The binder covers a largely helical surface of the phage gp6-like head-tail connector protein from Parasutterella, where acidic side chains border a hydrophobic patch and an adjoining loop.

Target sequence: MNERDSAAEVVTLEELKHHLRVEHDADDDLIQSFGLAAAEYAEHICDRQIVRRDDSLAVCDSISDVPASIKTWIKLYVTDLYERRSLTEGGEFKIRNYDHLLDRWIIYDRIKDHANS

Starting design, a 94-residue minibinder: SEKSELEVFEEFLKELKELEESGEPYEEKFKKAFEKILELIEENPSHSKILFGYGQALQMHIKIAKKYSEARAKRNFRLFMKFVEKYVEKLKNQ

Co-folded model of the target and the binder:
């Protein structure tokens, strides 16, 4: 418990396994790696932390308050990773039709006003 | 012949530990970890599915690595290494 990181705790291992319908524990560590990567990518897209660590613009203060649309996005992304297990995922093989689930949570122009005048 | 899954992941974990201690920027550590995955897949095709999975996680970190602060990159690399370490321990206890 004390070794958890906030990004790894946006969607729990048990929530991910439930969504994936994985009943064994052989892939737990891989699924956690996917969960970390997906949560990091969601924070990258939104340009903010999801569960607050040190960002005043974080989406929420605790894992229990994470919006359902963000959790669903992460579950779907981890499903894509888990079902493919292919290094061509970043190419043209899949269009993510669920990326709109993050739209409400994206901050635009967070840094831009200082760059050009 | 191909190495066992345990031998493959012990070799991968050893590489991750060496990268962590190398003093290189973490962006380069993620890239070299990914290069090691590709090497292991080529040498051990029967384990390619699980190795592709960890490779996919590394590709995600590499994609956004330029946006990571050094502290965030360090945290994410160490977490990735920890998950691999837990997997190795699981394989040892089977």

Binder helix 3 lies across target L30, A37, Y41 and Y77 and reaches the R85–L87 loop. Helix 4 covers target L36 and places basic side chains near target D29 and E40. All structures and outcomes come from computational prediction, and none is measured in an assay. Each step is compared with the reference, the best design up to that point.

## Step 1: F83Y and Y87R

F83Y with Y87R leaves predicted binding essentially unchanged. Binder Y83 keeps the phenylalanine's contacts with target Q32, S33 and L36, while R87 adds salt bridges to target D27 and D29. The new charge pairs bring no net benefit here, and the starting design remains the reference.

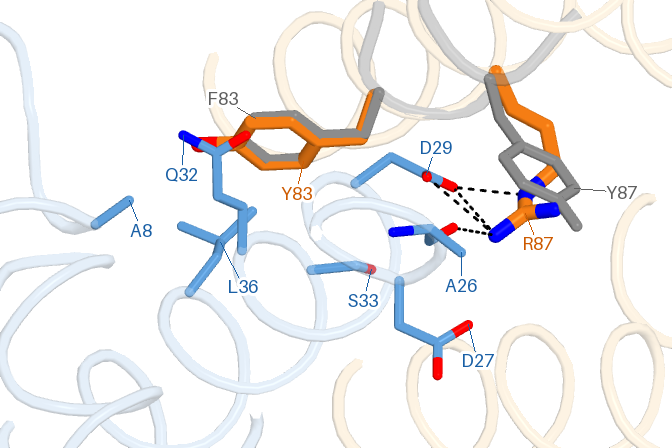
F83Y and Y87R near target D27, D29, Q32 and L36, with old side chains gray, new ones orange and target residues blue. These views use one predicted model apiece and draw its polar contacts as dashes; the text goes by what most predictions agree on, which may be fewer bonds.

## Step 2: K67T and F83H

With K67T and F83H, the modelled interface deteriorates sharply. In the reference, binder K67 rests against target H44, and F83 against target Q32, S33 and L36. The variant cannot be placed reliably, and this step does not separate the two mutations.

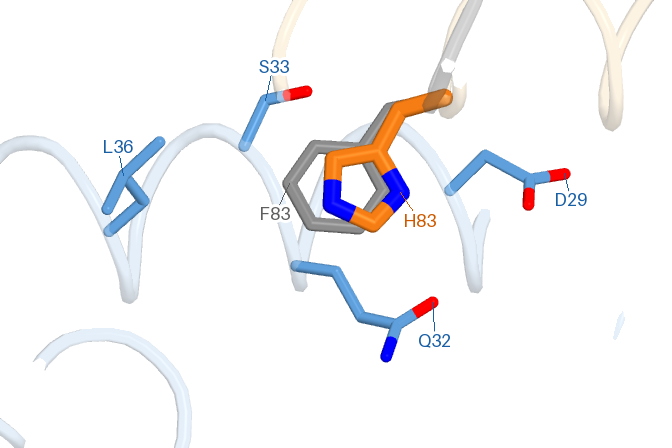
F83H overlaid on the reference pose, near target Q32, S33 and L36.

## Step 3: Y54F and Q59L

Y54F and Q59L make the modelled interaction much weaker. They remove the polar groups that hydrogen-bond to the target backbone at L30 and L87, respectively. The variant has no dependable pose, so it is unclear whether either bond matters.

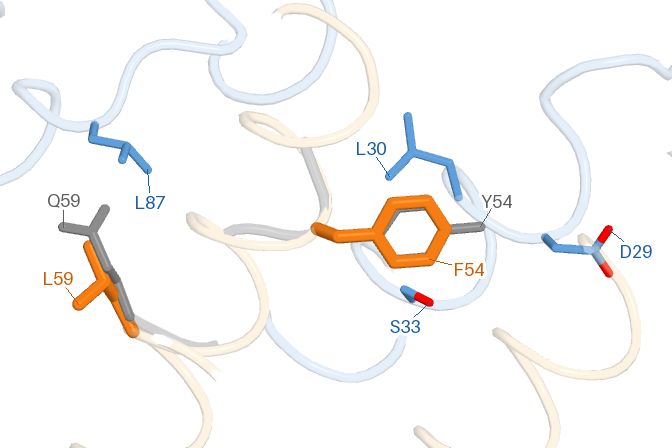
Y54F and Q59L overlaid on the reference pose, near target L30 and L87.

## Step 4: G53N

The predicted effect of G53N is strongly negative. Binder G53 lies at the edge of contact with target L30, F34 and R85. No reliable complex emerges, perhaps because asparagine needs room that this close approach does not offer.

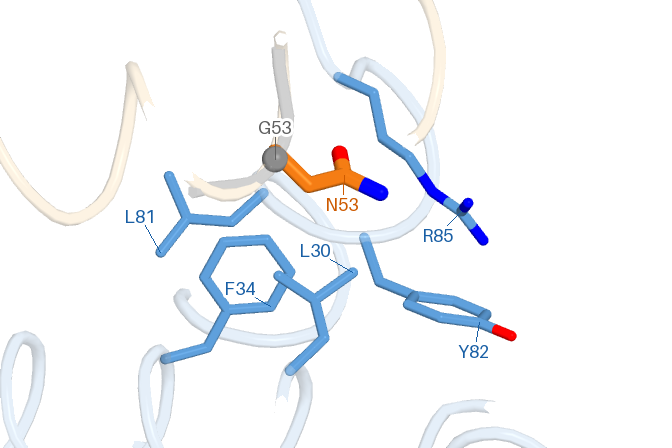
G53N overlaid on the reference pose, near target L30, F34 and R85.

## Step 5: Y54F and Y87E

Combining Y54F with Y87E greatly reduces predicted binding. Binder position 54 loses its hydroxyl, and an acid replaces the ring lying against target D29. Charge repulsion is plausible, although the variant's placement is too uncertain to confirm it.

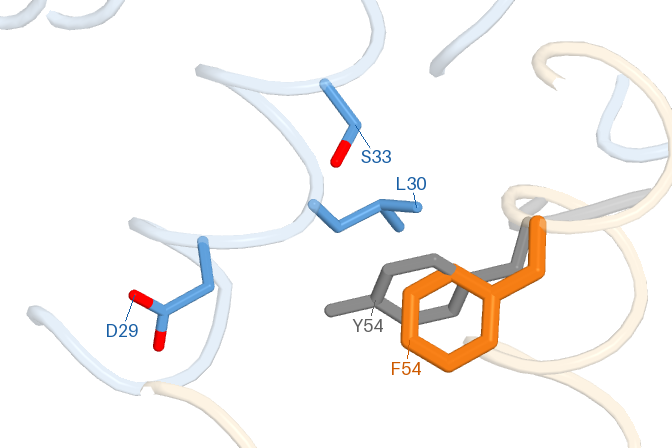
Y54F overlaid on the reference pose, near target D29, L30 and S33.

## Step 6: F83H

F83H alone makes the modelled interaction far weaker, leaving no well-defined pose. The smaller, more polar histidine probably cannot replace phenylalanine against target Q32, S33 and L36. This mutation could account for step 2 without any contribution from K67T.

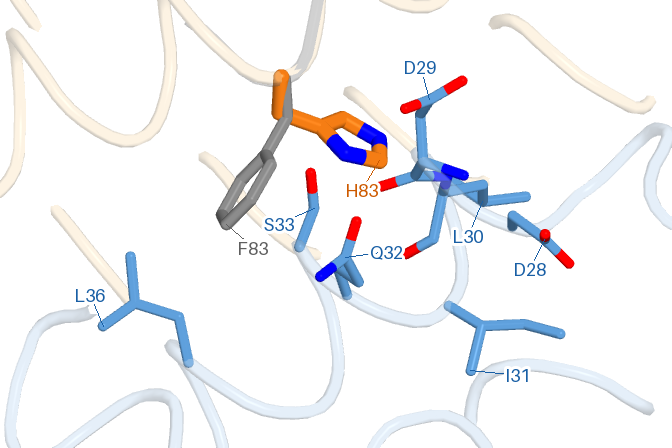
F83H overlaid on the reference pose, beside target residues D28 to S33 and L36.

## Step 7: Q59A and N76Y

Q59A and N76Y have a large negative predicted effect. The original amides hydrogen-bond to the target's L87 backbone and to target E40, respectively. A bulky tyrosine may fit poorly beside E40, but the complex is unresolved and neither mutation is isolated.

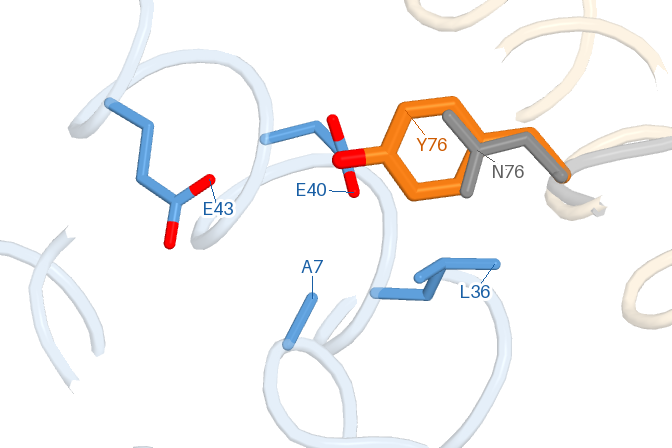
N76Y overlaid on the reference pose, near target L36, E40 and E43.

## Step 8: M60I

With M60I, the modelled interface improves greatly. Isoleucine retains methionine's contacts with target A37, Y41 and Y77 and adds L81, while binder Q59 loses contact with target L87. The branched, less flexible side chain may fit this hydrophobic patch more snugly. This variant becomes the reference.

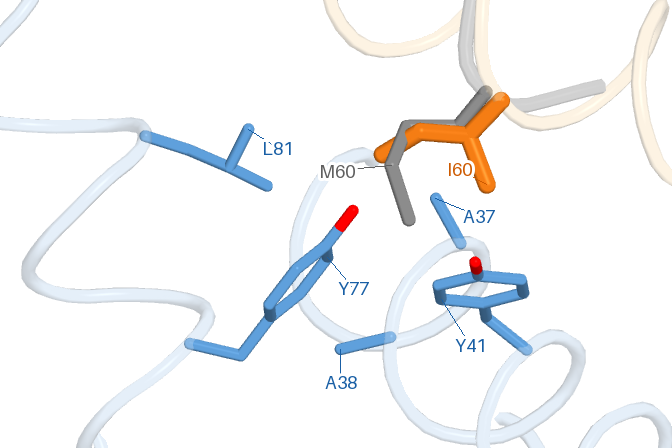
M60I among target A37, Y41, Y77 and L81.

## Step 9: F52Y and R72Q

After F52Y and R72Q, predicted binding is about the same. The binder's ring at 52 extends its contacts from target L87 to R85 and S86. Binder position 72 trades salt bridges with target E40 and E43 for a hydrogen bond to E40, but sheds a like charge near target R53. These changes may offset each other, and neither is kept.

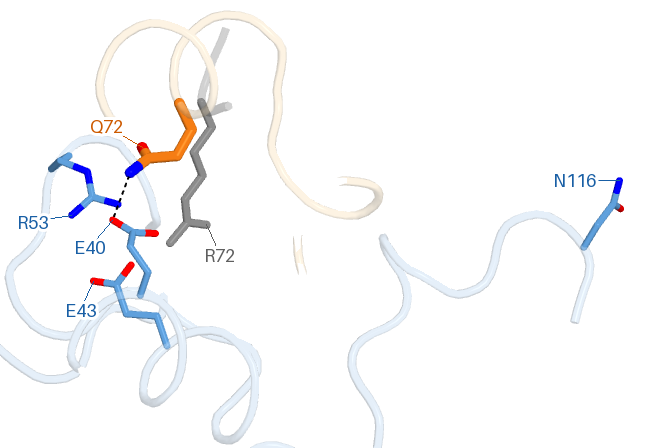
R72Q near target E40, E43 and R53.

## Step 10: R75Y

R75Y weakens the modelled interaction. The binder gives up a salt bridge to target E40, and the tyrosine instead touches target S6. The lost charge pair appears to outweigh any relief from repulsion by target R53.

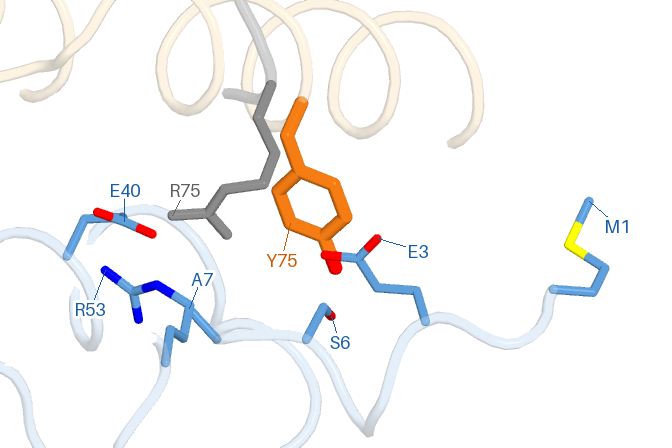
R75Y near target S6, E40 and R53.

## Step 11: K86S

The predicted effect of K86S is neutral. A hydrogen bond to target Q32 gives way to one with target D29, suggesting that either polar side chain serves here. The reference retains K86.

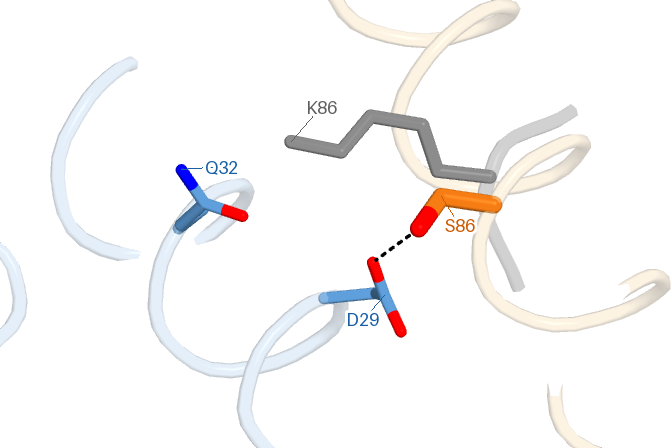
K86S near target D29 and Q32.

## Step 12: A57H and K90M

A57H with K90M severely reduces predicted binding. Binder A57 only grazes target S33, F34 and A37, where histidine might be crowded, and methionine cannot reproduce K90's salt bridge to target D29. Either could contribute, as no trustworthy pose is obtained.

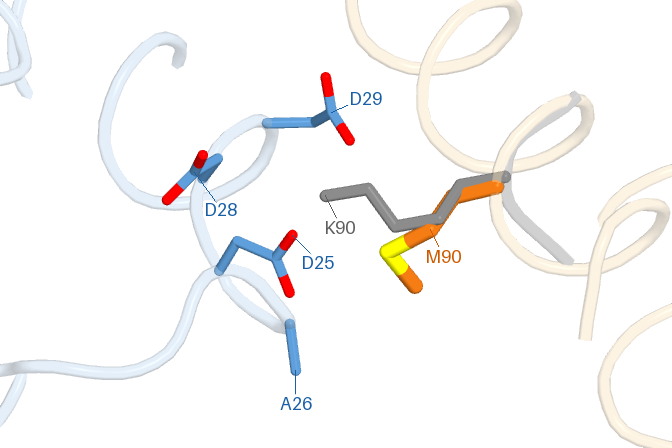
K90M overlaid on the reference pose, near target D25 and D29.

## Step 13: Y68M and Y87R

Y68M and Y87R make the modelled interaction stronger, and both enter the reference. Binder position 68 loses its hydrogen bonds to target E40, while R87 adds a salt bridge to target D29, which also gains a hydrogen bond from binder Y54. Arginine plausibly suits this acidic site, but it gives no gain alongside F83Y in step 1 and cannot take sole credit.

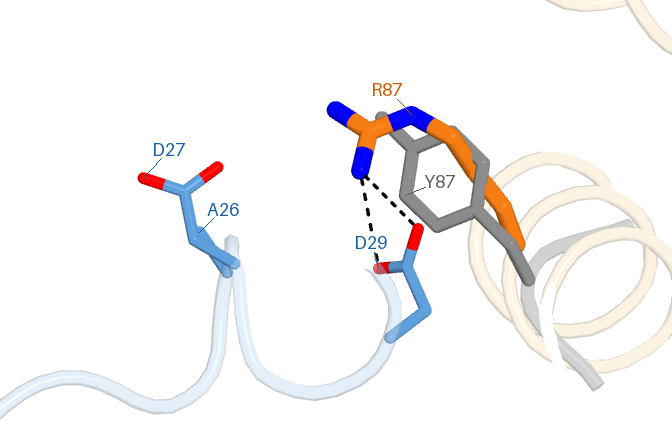
Y87R near target A26, D27 and D29.

## Step 14: E24L and F52S

The predicted effect of E24L with F52S is positive, and both are carried forward. Binder loop position 24 has no persistent target contact before or after. Phenylalanine at 52 touches target R85, S86 and L87, whereas serine touches only S86. These contacts do not explain the gain.

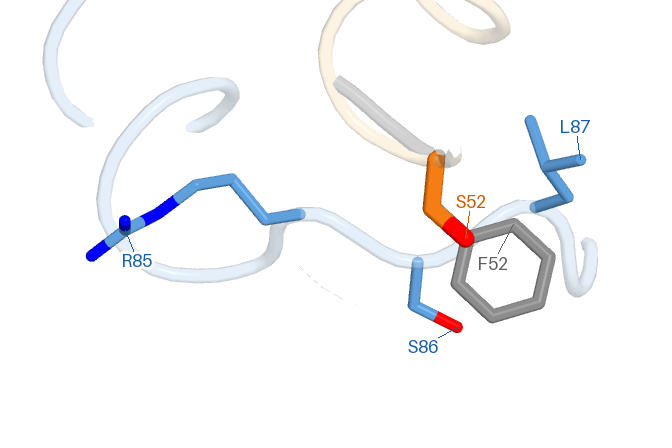
F52S beside target R85, S86 and L87.

## Step 15: I60M and R72K

With I60M and R72K, the modelled interface deteriorates greatly. Methionine still touches target A37, Y41, Y77 and L81, but binder K72 loses arginine's salt bridge to target E40. Step 8 suggests that methionine fits less well even with the same neighbours, and the lost bridge may add to the cost.

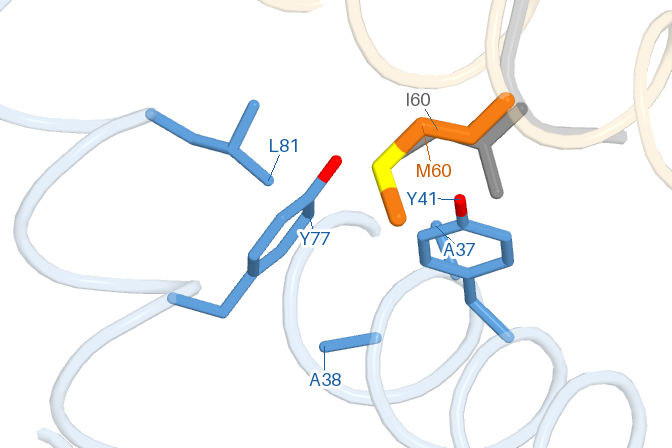
I60M among target A37, Y41, Y77 and L81.

## Step 16: Y54F

Y54F alone has no appreciable predicted effect and is not kept. The hydrogen bond to target D29 disappears, but the ring lies against target D29, L30 and S33. The dispensable hydroxyl points toward Q59L and Y87E as the causes in steps 3 and 5, although those steps use a different reference.

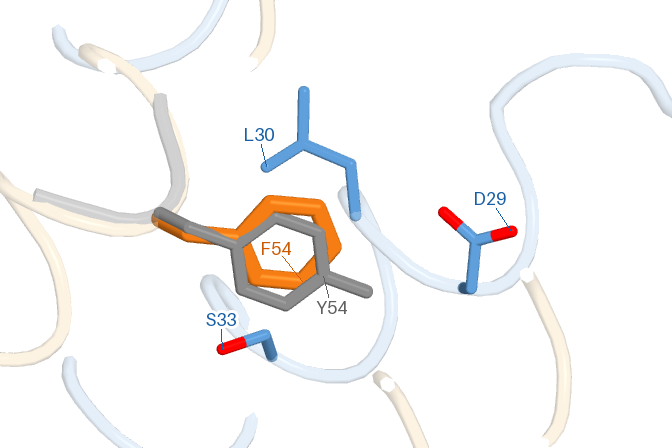
Y54F near target D29, L30 and S33.

## Step 17: I64V

I64V leaves the modelled interaction about as strong as before. Valine still reaches target E40, Y41 and H44, apparently enough even though binder N76 loses its hydrogen bond to target E40. The reference keeps I64.

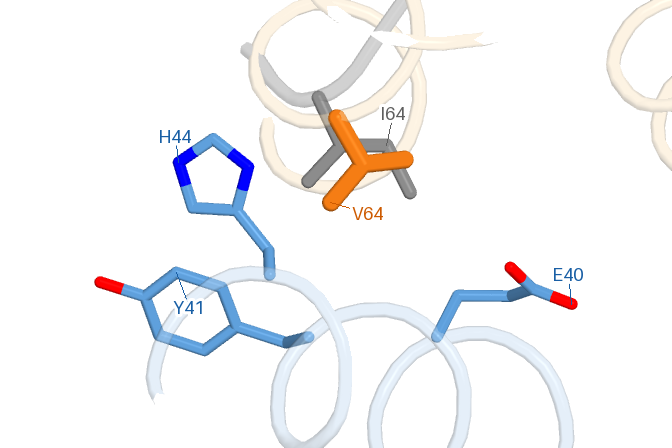
I64V near target E40, Y41 and H44.

## Step 18: G55H and F83Q

Together, G55H and F83Q reduce predicted binding. Binder H55 meets target L87, which loses its contact with binder F34. Glutamine at 83 touches target D29, Q32 and S33 but no longer L36. Lost hydrophobic packing would agree with step 6, though G55H may also contribute.

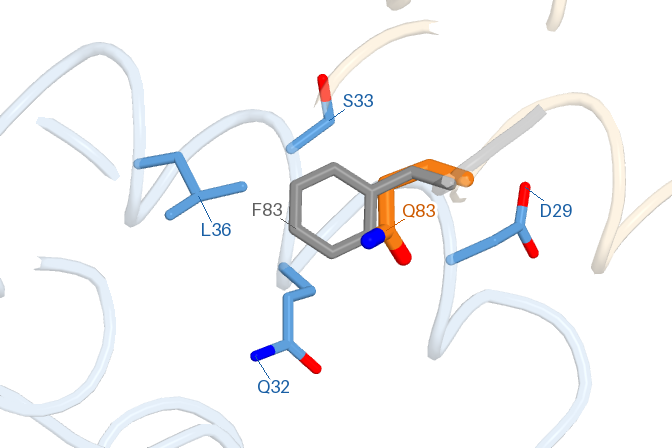
F83Q near target D29, Q32, S33 and L36.

## Step 19: I60V and F80M

With I60V and F80M, predicted binding is effectively unchanged, so the reference stands. Valine keeps target A37, Y41 and Y77 but loses L81, and binder position 80 loses its marginal contact with target S33 and L36. Branching at 60 may therefore matter more than reaching target L81.

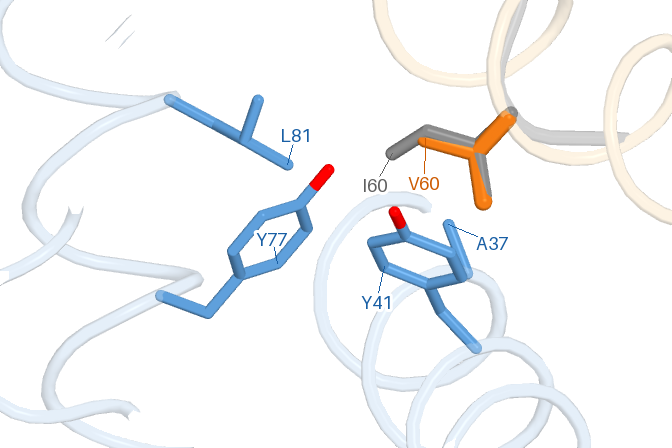
I60V among target A37, Y41, Y77 and L81.

## Final design and target preferences

The best design overall is the step 14 variant, carrying E24L, F52S, M60I, Y68M and Y87R. Its interface is modelled with confidence, and predicted binding is much improved over the start.

Final sequence: SEKSELEVFEEFLKELKELEESGLPYEEKFKKAFEKILELIEENPSHSKILSGYGQALQIHIKIAKKMSEARAKRNFRLFMKFVEKRVEKLKNQ

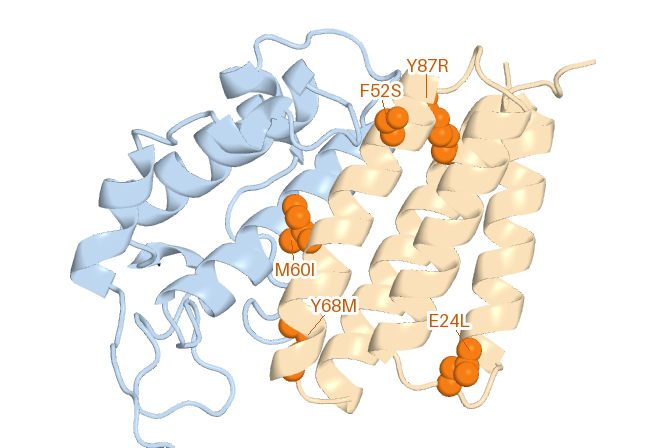
The final complex, with the target pale blue, the binder pale orange and side chains that differ from the start as orange spheres.

The predictions favor a β-branched hydrophobic residue at binder position 60, against target A37, Y41 and Y77, and phenylalanine or possibly tyrosine at 83, against target L36. Either of those rings serves at binder position 54, and isoleucine or valine at 64. Around this core, they favor arginine at 75 facing target E40, and the best design pairs R72 with the same acid and R87 and K90 with target D29. Binder positions 52 and 86 accept serine.

The predictions argue against methionine at binder position 60, histidine at 83, tyrosine at 75 and asparagine in place of G53. Evidence from paired mutations also suggests avoiding bulky residues at 57 and 76, leucine at 59, glutamine at 83 and an acid at 87.